The target was a bacterial holo-[acyl-carrier-protein] synthase.

Target sequence: MAVVALGMDLTRIDRLQATMDRRGQRFLDRIFTAGEQAYCERRAARRATHYAGRFAVKEAVMKVLGTGWRRGVRWVDIEVTREPGQAPQVSLHGRCAEIAAERGIARIHITITHDDPLAAAVAVGESA

Starting nanobody, numbered sequentially along the chain: EVQLVESGGGLVQAGGSLRLSCVASGITIKHDVLAWYRQPPGNERDWVATISERRARYADSVKGRFTVSRDNAKNTLYLQMNSLEPEDTATYYCWDVPKQIWGQGTLVTVSS

Predicted starting complex, target first:
Amino acid sequence: MAVVALGMDLTRIDRLQATMDRRGQRFLDRIFTAGEQAYCERRAARRATHYAGRFAVKEAVMKVLGTGWRRGVRWVDIEVTREPGQAPQVSLHGRCAEIAAERGIARIHITITHDDPLAAAVAVGESA
Amino acid sequence: EVQLVESGGGLVQAGGSLRLSCVASGITIKHDVLAWYRQPPGNERDWVATISERRARYADSVKGRFTVSRDNAKNTLYLQMNSLEPEDTATYYCWDVPKQIWGQGTLVTVSS
């Protein structure tokens, strides 16, 4: 197994919060899965920070996949999950999963950090 | 316990056919993107086929000869391999992409 791709992204928390406030639930549903929204909403004091971290993950993973945000590729197909006491993980669905399979990206490792005004994510793609 | 188990490999003469099965346990594969990979005796794993809810896709080297399908009731992924060639000799693996689970592999040997 080998590292075959890297991706990183920075997301301005304040900018994402402004977009969420302006565009409302329709924006959230387009970008974030129900599970991701449930996670972030339970953490009201730092709600926008957690959303920004997940947004940064989706961008970082897209760079690992190498496709850009194109037809058939959906934000919700890159899902960040977190089991209690565990590091965050990502699962791929839909067109993103097809691309990962065709490109031999067997695992994607992620990490998330934030320090106002930024959330950051790194994604590492590992071969089969 | 969660696993994928391939079966159906073996020795077959060139021009022959085999059907591989990949049975999932501990998870459901119904909505997942699933894939077949193969590793020829030379080290690198190669993509063979992918199936999603929308479609199946194939590597150029197997198009028209191999068909991927799934049976959700049996929680099983299949690879029908027709017109086998010696170059198809490999260990074949199934893969559940969103769950990042691989099977242990089944060996297919195609003799001249």
């Amino acid at each position: 197994m080998a590292v075959v791709a890297l991706g990183m992204d920075l997301t301005r928390i304040d900018r994402l919060q402004a977009t969420m406030d302006r565009r409302g639930q329709r924006f959230l549903d387009r970008i974030f899965t129900a599970g991701e929204q449930a996670y972030c909403e339970r953490r009201a004091a730092r709600r926008a920070t957690h959303y920004a971290g997940r947004f940064a993950v989706k961008e970082a993973v897209m760079k690992v996949l190498g496709t850009g945000w194109r037809r058939g590729v959906r934000w919700v197909d890159i899902e960040v999950t977190r089991e209690p006491g565990q590091a965050p993980q990502v699962s791929l669905h839909g067109r993103c999963a097809e691309i990962a399979a065709e490109r031999g990206i067997a695992r994607i490792h992620i990490t998330i950090t934030h320090d106002d005004p930024l959330a950051a994510a790194v994604a590492v793609g590992e071969s089969a | 316990e969660v696993q994928l188990v391939e079966s159906g490999g073996g020795l077959v003469q060139a021009g022959g056919s085999l059907r591989l099965s990949c049975v999932a346990s501990g998870i459901t594969i119904k909505h997942d993107v699933l894939a077949w990979y193969r590793q020829p005796p030379g080290n690198e794993r190669d993509w063979v086929a992918t199936i999603s809810e929308r479609r199946a896709r194939y590597a150029d080297s197997v198009k028209g000869r191999f068909t991927v399908s799934r049976d959700n009731a049996k929680n099983t992924l299949y690879l029908q391999m027709n017109s086998l060639e010696p170059e198809d000799t490999a260990t074949y693996y199934c893969w559940d992409v969103p769950k990042q689970i691989w099977g242990q592999g089944t060996l297919v040997t195609v003799s001249s």

All structures and binding effects described here were inferred by computation, and none was observed experimentally.

In the first step, S52R in the binder's CDR2 produced tighter predicted binding than the starting design. The serine had hydrogen-bonded to the target's helical residue E98. Arginine formed a salt bridge with that glutamate and also reached target G94, so its charge and length probably both helped. This variant became the working design.

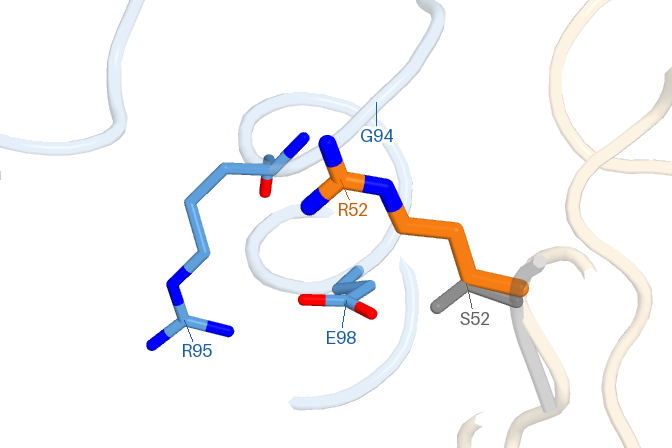
S52R near target G94, R95 and E98, with the old side chain in gray, the new one in orange and target residues in blue. These views use one predicted model apiece and draw its polar contacts as dashes; the discussion ignores those that don't recur across predictions.

According to the model, the next mutation, Q100Y in CDR3, likely enhanced binding. Glutamine had hydrogen-bonded to the backbone of target V90 and I108 and rested against R107. Tyrosine kept the V90 bond and lay across both A106 and R107, suggesting that a broad ring on this strand was worth more than the lost I108 bond. It was carried forward.

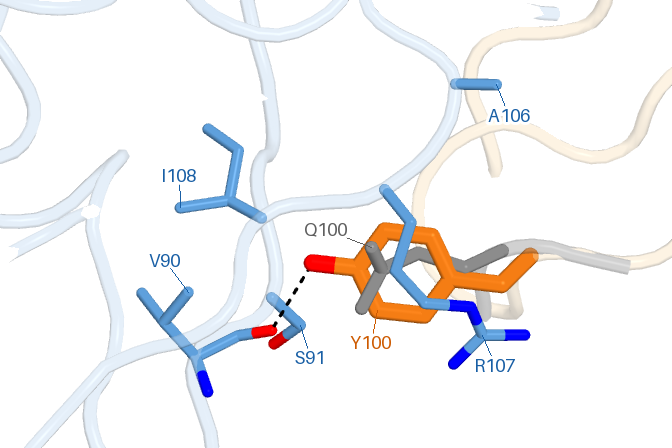
Q100Y beside target V90, S91, A106, R107 and I108.

Given R57A+V97I, the binder was expected to bind the target worse. R57 in CDR2 had formed a salt bridge with target E102, which alanine only grazed, while isoleucine in CDR3 met target A97 as valine had. The lost charge pair was the likelier cause, although the mutations were not tested separately. Neither was kept.

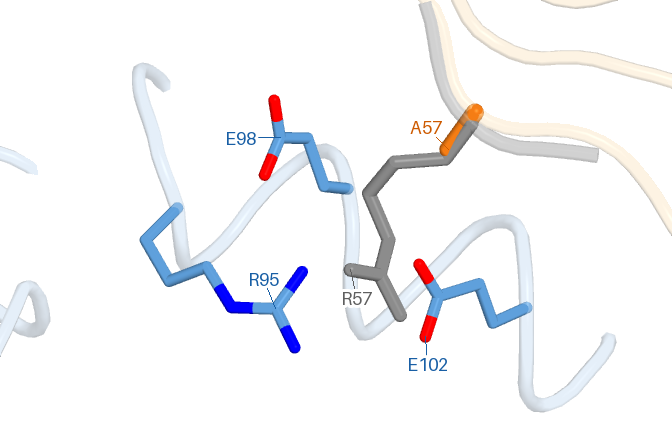
R57A with target R95, E98 and E102.

The P98Q+Y100Q variant performed far worse in the predictions than the working design and was discarded. In CDR3, Q98 retained proline's contact with target H93 and added a hydrogen bond from its backbone to S91. However, Q100 lost the tyrosine's contacts with target V90 and A106, and binder V33 left target G94. Undoing the earlier tyrosine gain plausibly explained part of the decline.

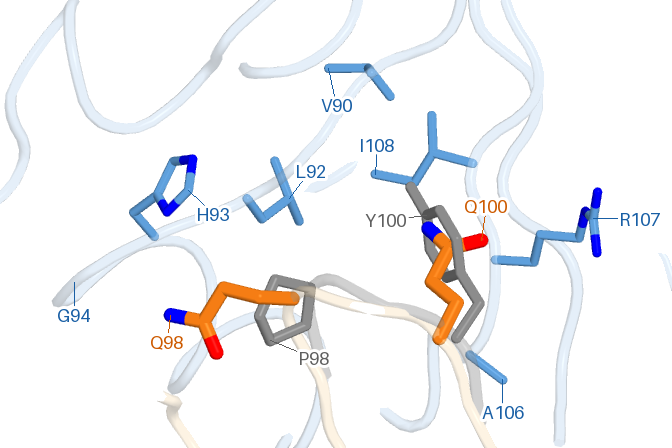
P98Q+Y100Q among target V90, L92, H93, G94, A106, R107 and I108.

Where P98A was made alone, predicted affinity was essentially preserved. Alanine gave up the contact with target H93, but its backbone, freed of the proline ring, hydrogen-bonded to target S91. The two effects may have offset each other. The working design retained proline.

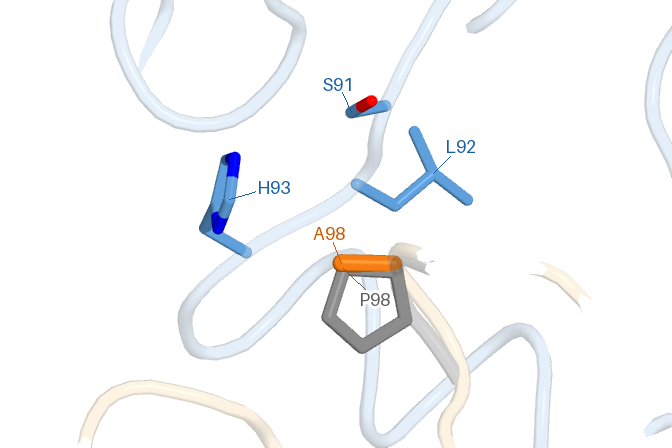
P98A next to target S91, L92 and H93.

With T28S in CDR1, computed binding stayed about where it was. Neither residue made a lasting contact with the target. Elsewhere, binder R55 lost its salt bridge to target E98 at no evident cost. The mutation was not adopted.

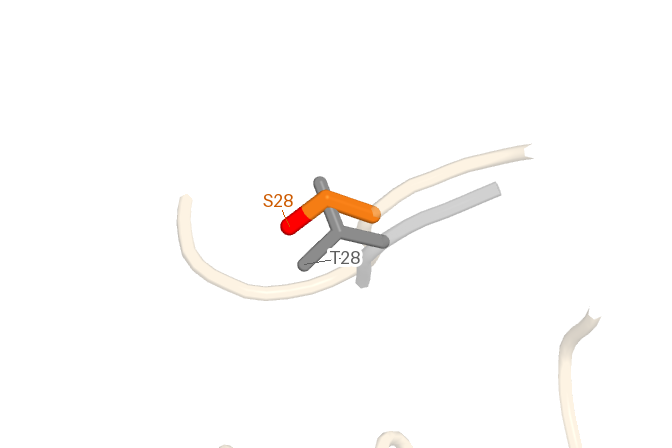
T28S, with no target residue near enough to be drawn.

Y100S, compared with the working design, produced looser predicted binding. Serine lost the hydrogen bond to the backbone of target V90 and scarcely reached A106 and R107. Although it also carries a hydroxyl, it was apparently too short to stand in for tyrosine, which was retained.

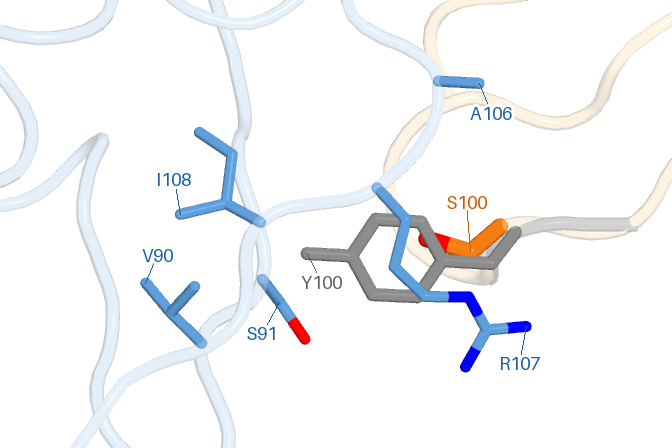
Y100S beside target V90, S91, A106, R107 and I108.

The model indicated that P98S likely diminished binding. Serine traded the contact with target H93 for a hydrogen bond to the backbone of L92, while binder T50 and V97 gained contacts with target E98 and A101, respectively. These changes did not explain why serine fared worse when alanine had been tolerated. It was set aside.

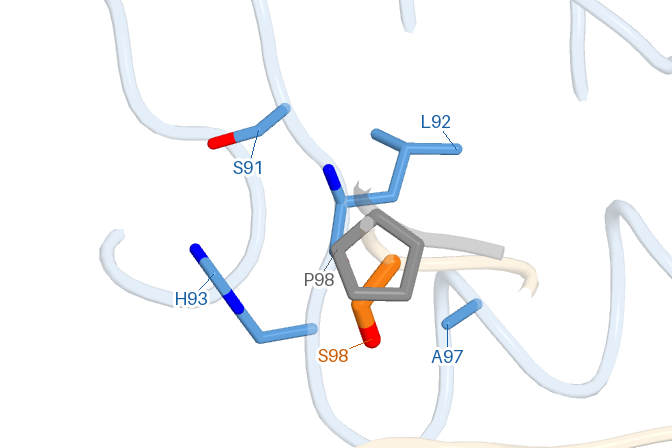
P98S near target S91, L92, H93 and A97.

With R55P+V97T, the binder was predicted to bind far worse. No reliable complex was obtained, so the new contacts could not be assessed. The pair removed the CDR2 arginine that had bridged to target E98 and put a polar group where valine had touched target A97. Proline might also have distorted CDR2, but the effects could not be separated, and both mutations were dropped.

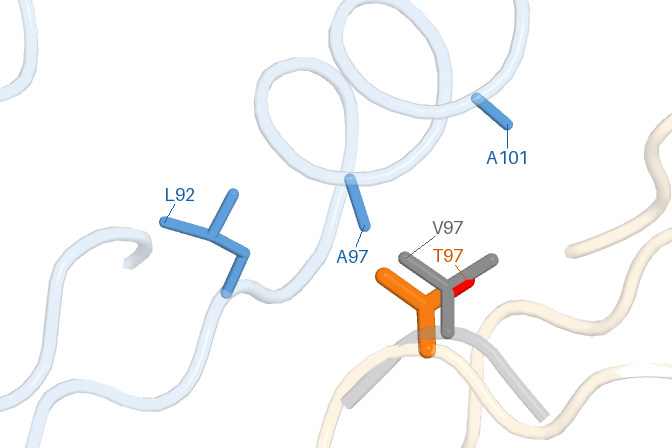
V97T with target L92, A97 and A101.

Against the target, the T50N+P98A variant was predicted to outperform the working design, and it took its place. T50 in CDR2 had only brushed target E98, A101 and E102, whereas asparagine hydrogen-bonded to E102. Binder A98 made only faint contact with target S91, L92 and H93, and binder V33 lost its contact with G94. Because P98A alone had been neutral in the same background, the gain probably came from T50N, by itself or in concert with the alanine.

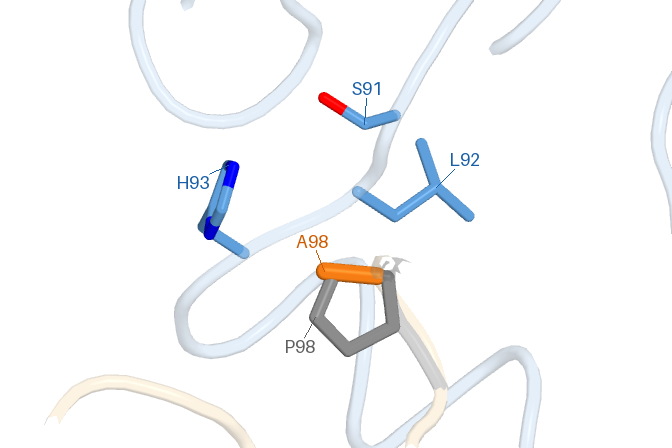
P98A alongside target S91, L92 and H93.

When D32S was introduced in CDR1, predicted affinity fell sharply. Aspartate had made only marginal contact with target H93, and serine made no stable contact, which seemed too small a difference to explain the result. However, binder Y37 also lost its hydrogen bond to the backbone of target G104, and binder W95 lost contact with target I105. D32 may therefore have supported the binding geometry indirectly, and it was retained.

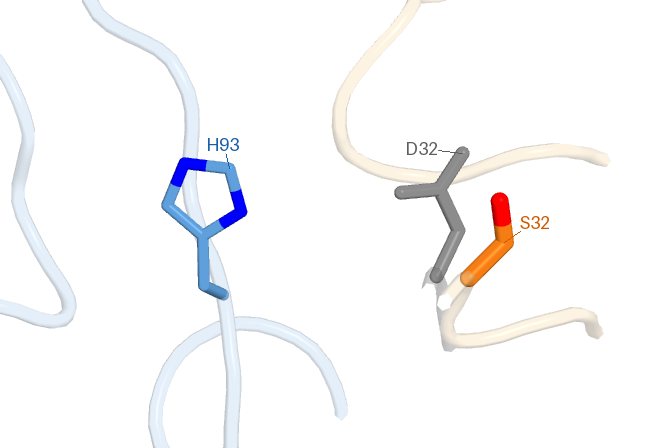
D32S near target H93.

As for N50S, modelled binding remained about the same. Serine lost the hydrogen bond to target E102 and only skimmed A101 and E102. That bond was thus unlikely to be the whole reason for the earlier gain, and shedding threonine's branched shape may have mattered too. The working design kept N50.

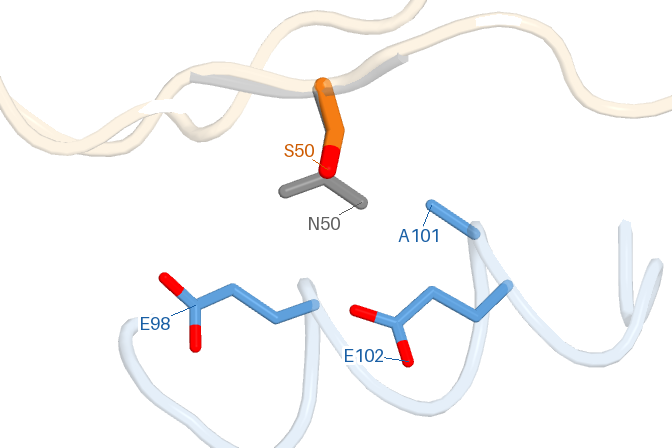
N50S with target E98, A101 and E102.

N50D+Y100R produced far looser predicted binding than the working design and yielded no dependable binding geometry. Aspartate replaced a hydrogen-bond donor to target E102 with a negative charge, while arginine put a positive charge where tyrosine had lain against target R107. Repulsion was plausible at either site, but neither mutation could be singled out. The pair was rejected.

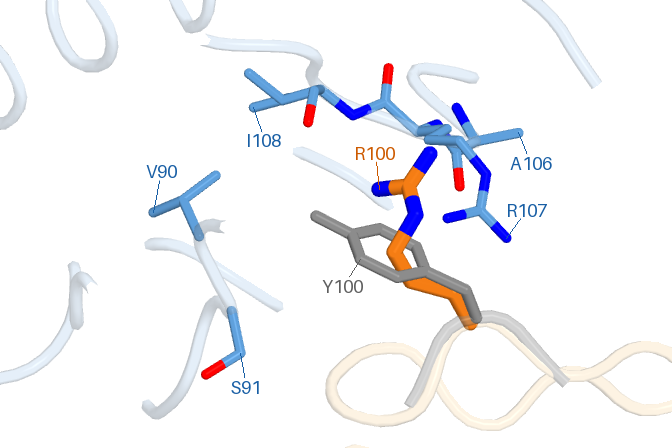
Y100R, laid onto the earlier design's pose, with target V90, S91, A106, R107 and I108.

By the model's account, Y100Q alone likely weakened binding. Glutamine still touched target R107 and hydrogen-bonded to the backbone of I108, but it lost the V90 bond and the A106 contact. New contacts from binder Y37 to target G104 and from binder W102 to target A106 evidently did not compensate. Tyrosine stayed in place.

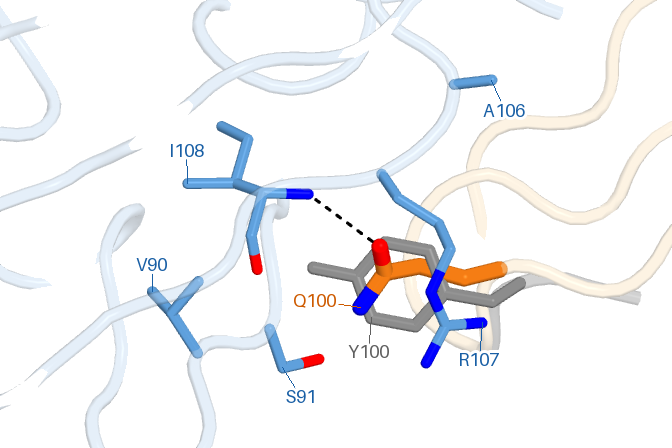
Y100Q beside target V90, S91, A106, R107 and I108.

Given Y100K, the binder was expected to bind far worse. Lysine preserved the hydrogen bond to the backbone of target V90 but no longer lay against A106 or R107. Binder Y37 gained a contact with target A101 but lost its bond to G104, and binder W95 parted from target I105. The V90 bond alone thus appeared insufficient, and a positive charge near R107 may have added to the cost of losing the ring. Lysine was not kept.

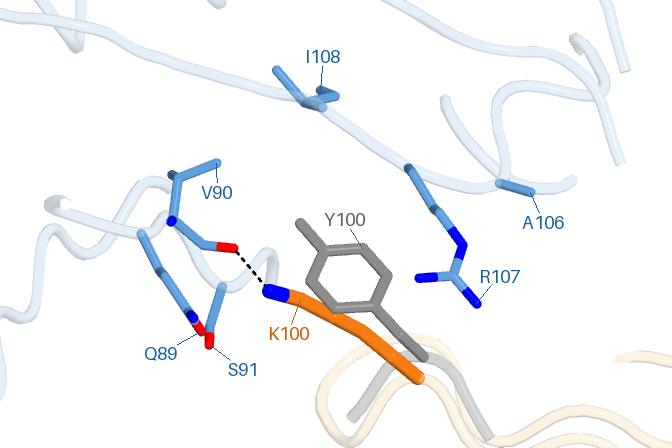
Y100K among target Q89, V90, S91, A106, R107 and I108.

The N50T+Y100Q variant performed far worse in the predictions than the working design and was also rejected. Threonine touched target E98 instead of hydrogen-bonding to E102, and binder W47 lost contact with target A101. Glutamine hydrogen-bonded to target V90, I108 and R107, but did not cover A106. The decline exceeded that of Y100Q alone, suggesting that threonine was a poorer fit at binder position 50 and that extra hydrogen bonds could not replace the ring.

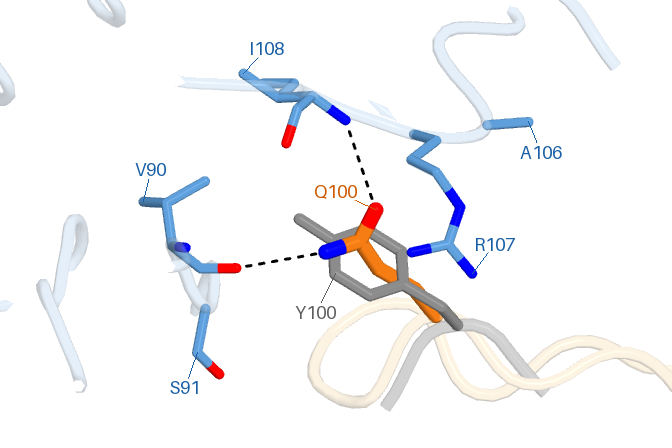
Y100Q with target V90, S91, A106, R107 and I108.

The best design overall carried T50N+S52R+P98A+Q100Y. Its interface was modelled with confidence, and its predicted binding was far better than that of the starting nanobody.

Final sequence: EVQLVESGGGLVQAGGSLRLSCVASGITIKHDVLAWYRQPPGNERDWVANIRERRARYADSVKGRFTVSRDNAKNTLYLQMNSLEPEDTATYYCWDVAKYIWGQGTLVTVSS

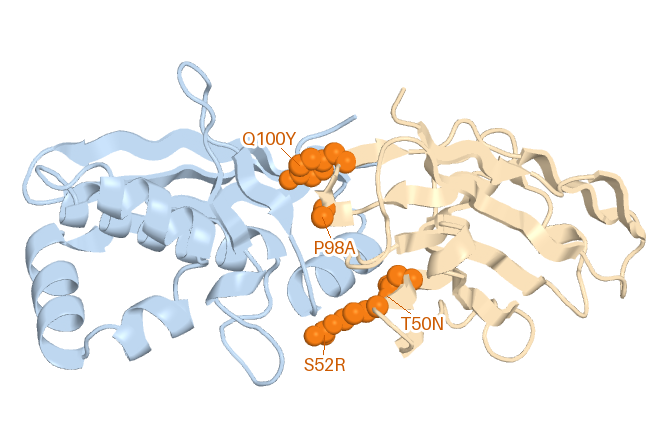
The whole final complex, with the target in pale blue, the binder in pale orange and the side chains that differ from the start as orange spheres.

Taken together, the predictions favored a binder that met the target's helical glutamates, E98 and E102, with positive or neutral polar side chains from CDR2. Arginine suited binder position 52, R55 and R57 supplied salt bridges, and asparagine or serine appeared preferable to threonine at position 50. On the target's neighboring strands, the preference was for tyrosine at binder position 100, covering A106 and R107 while hydrogen-bonding to the V90 backbone. Binder V33 and V97 provided nonpolar contact with target A97, while binder Y37, W47 and W95 engaged the stretch from target A101 to A106. Binder R45 and W102 met target A128. Of this supporting group, only V97 was varied, and never alone.

The predictions disfavored serine, glutamine or lysine at binder position 100, and serine at position 98, where proline and alanine were both tolerated. They also argued for keeping D32 despite its minimal direct contact. Removing R55 or R57, making position 97 polar, and placing like charges against target E102 or R107 also appeared unfavorable, although that evidence came largely from paired mutations.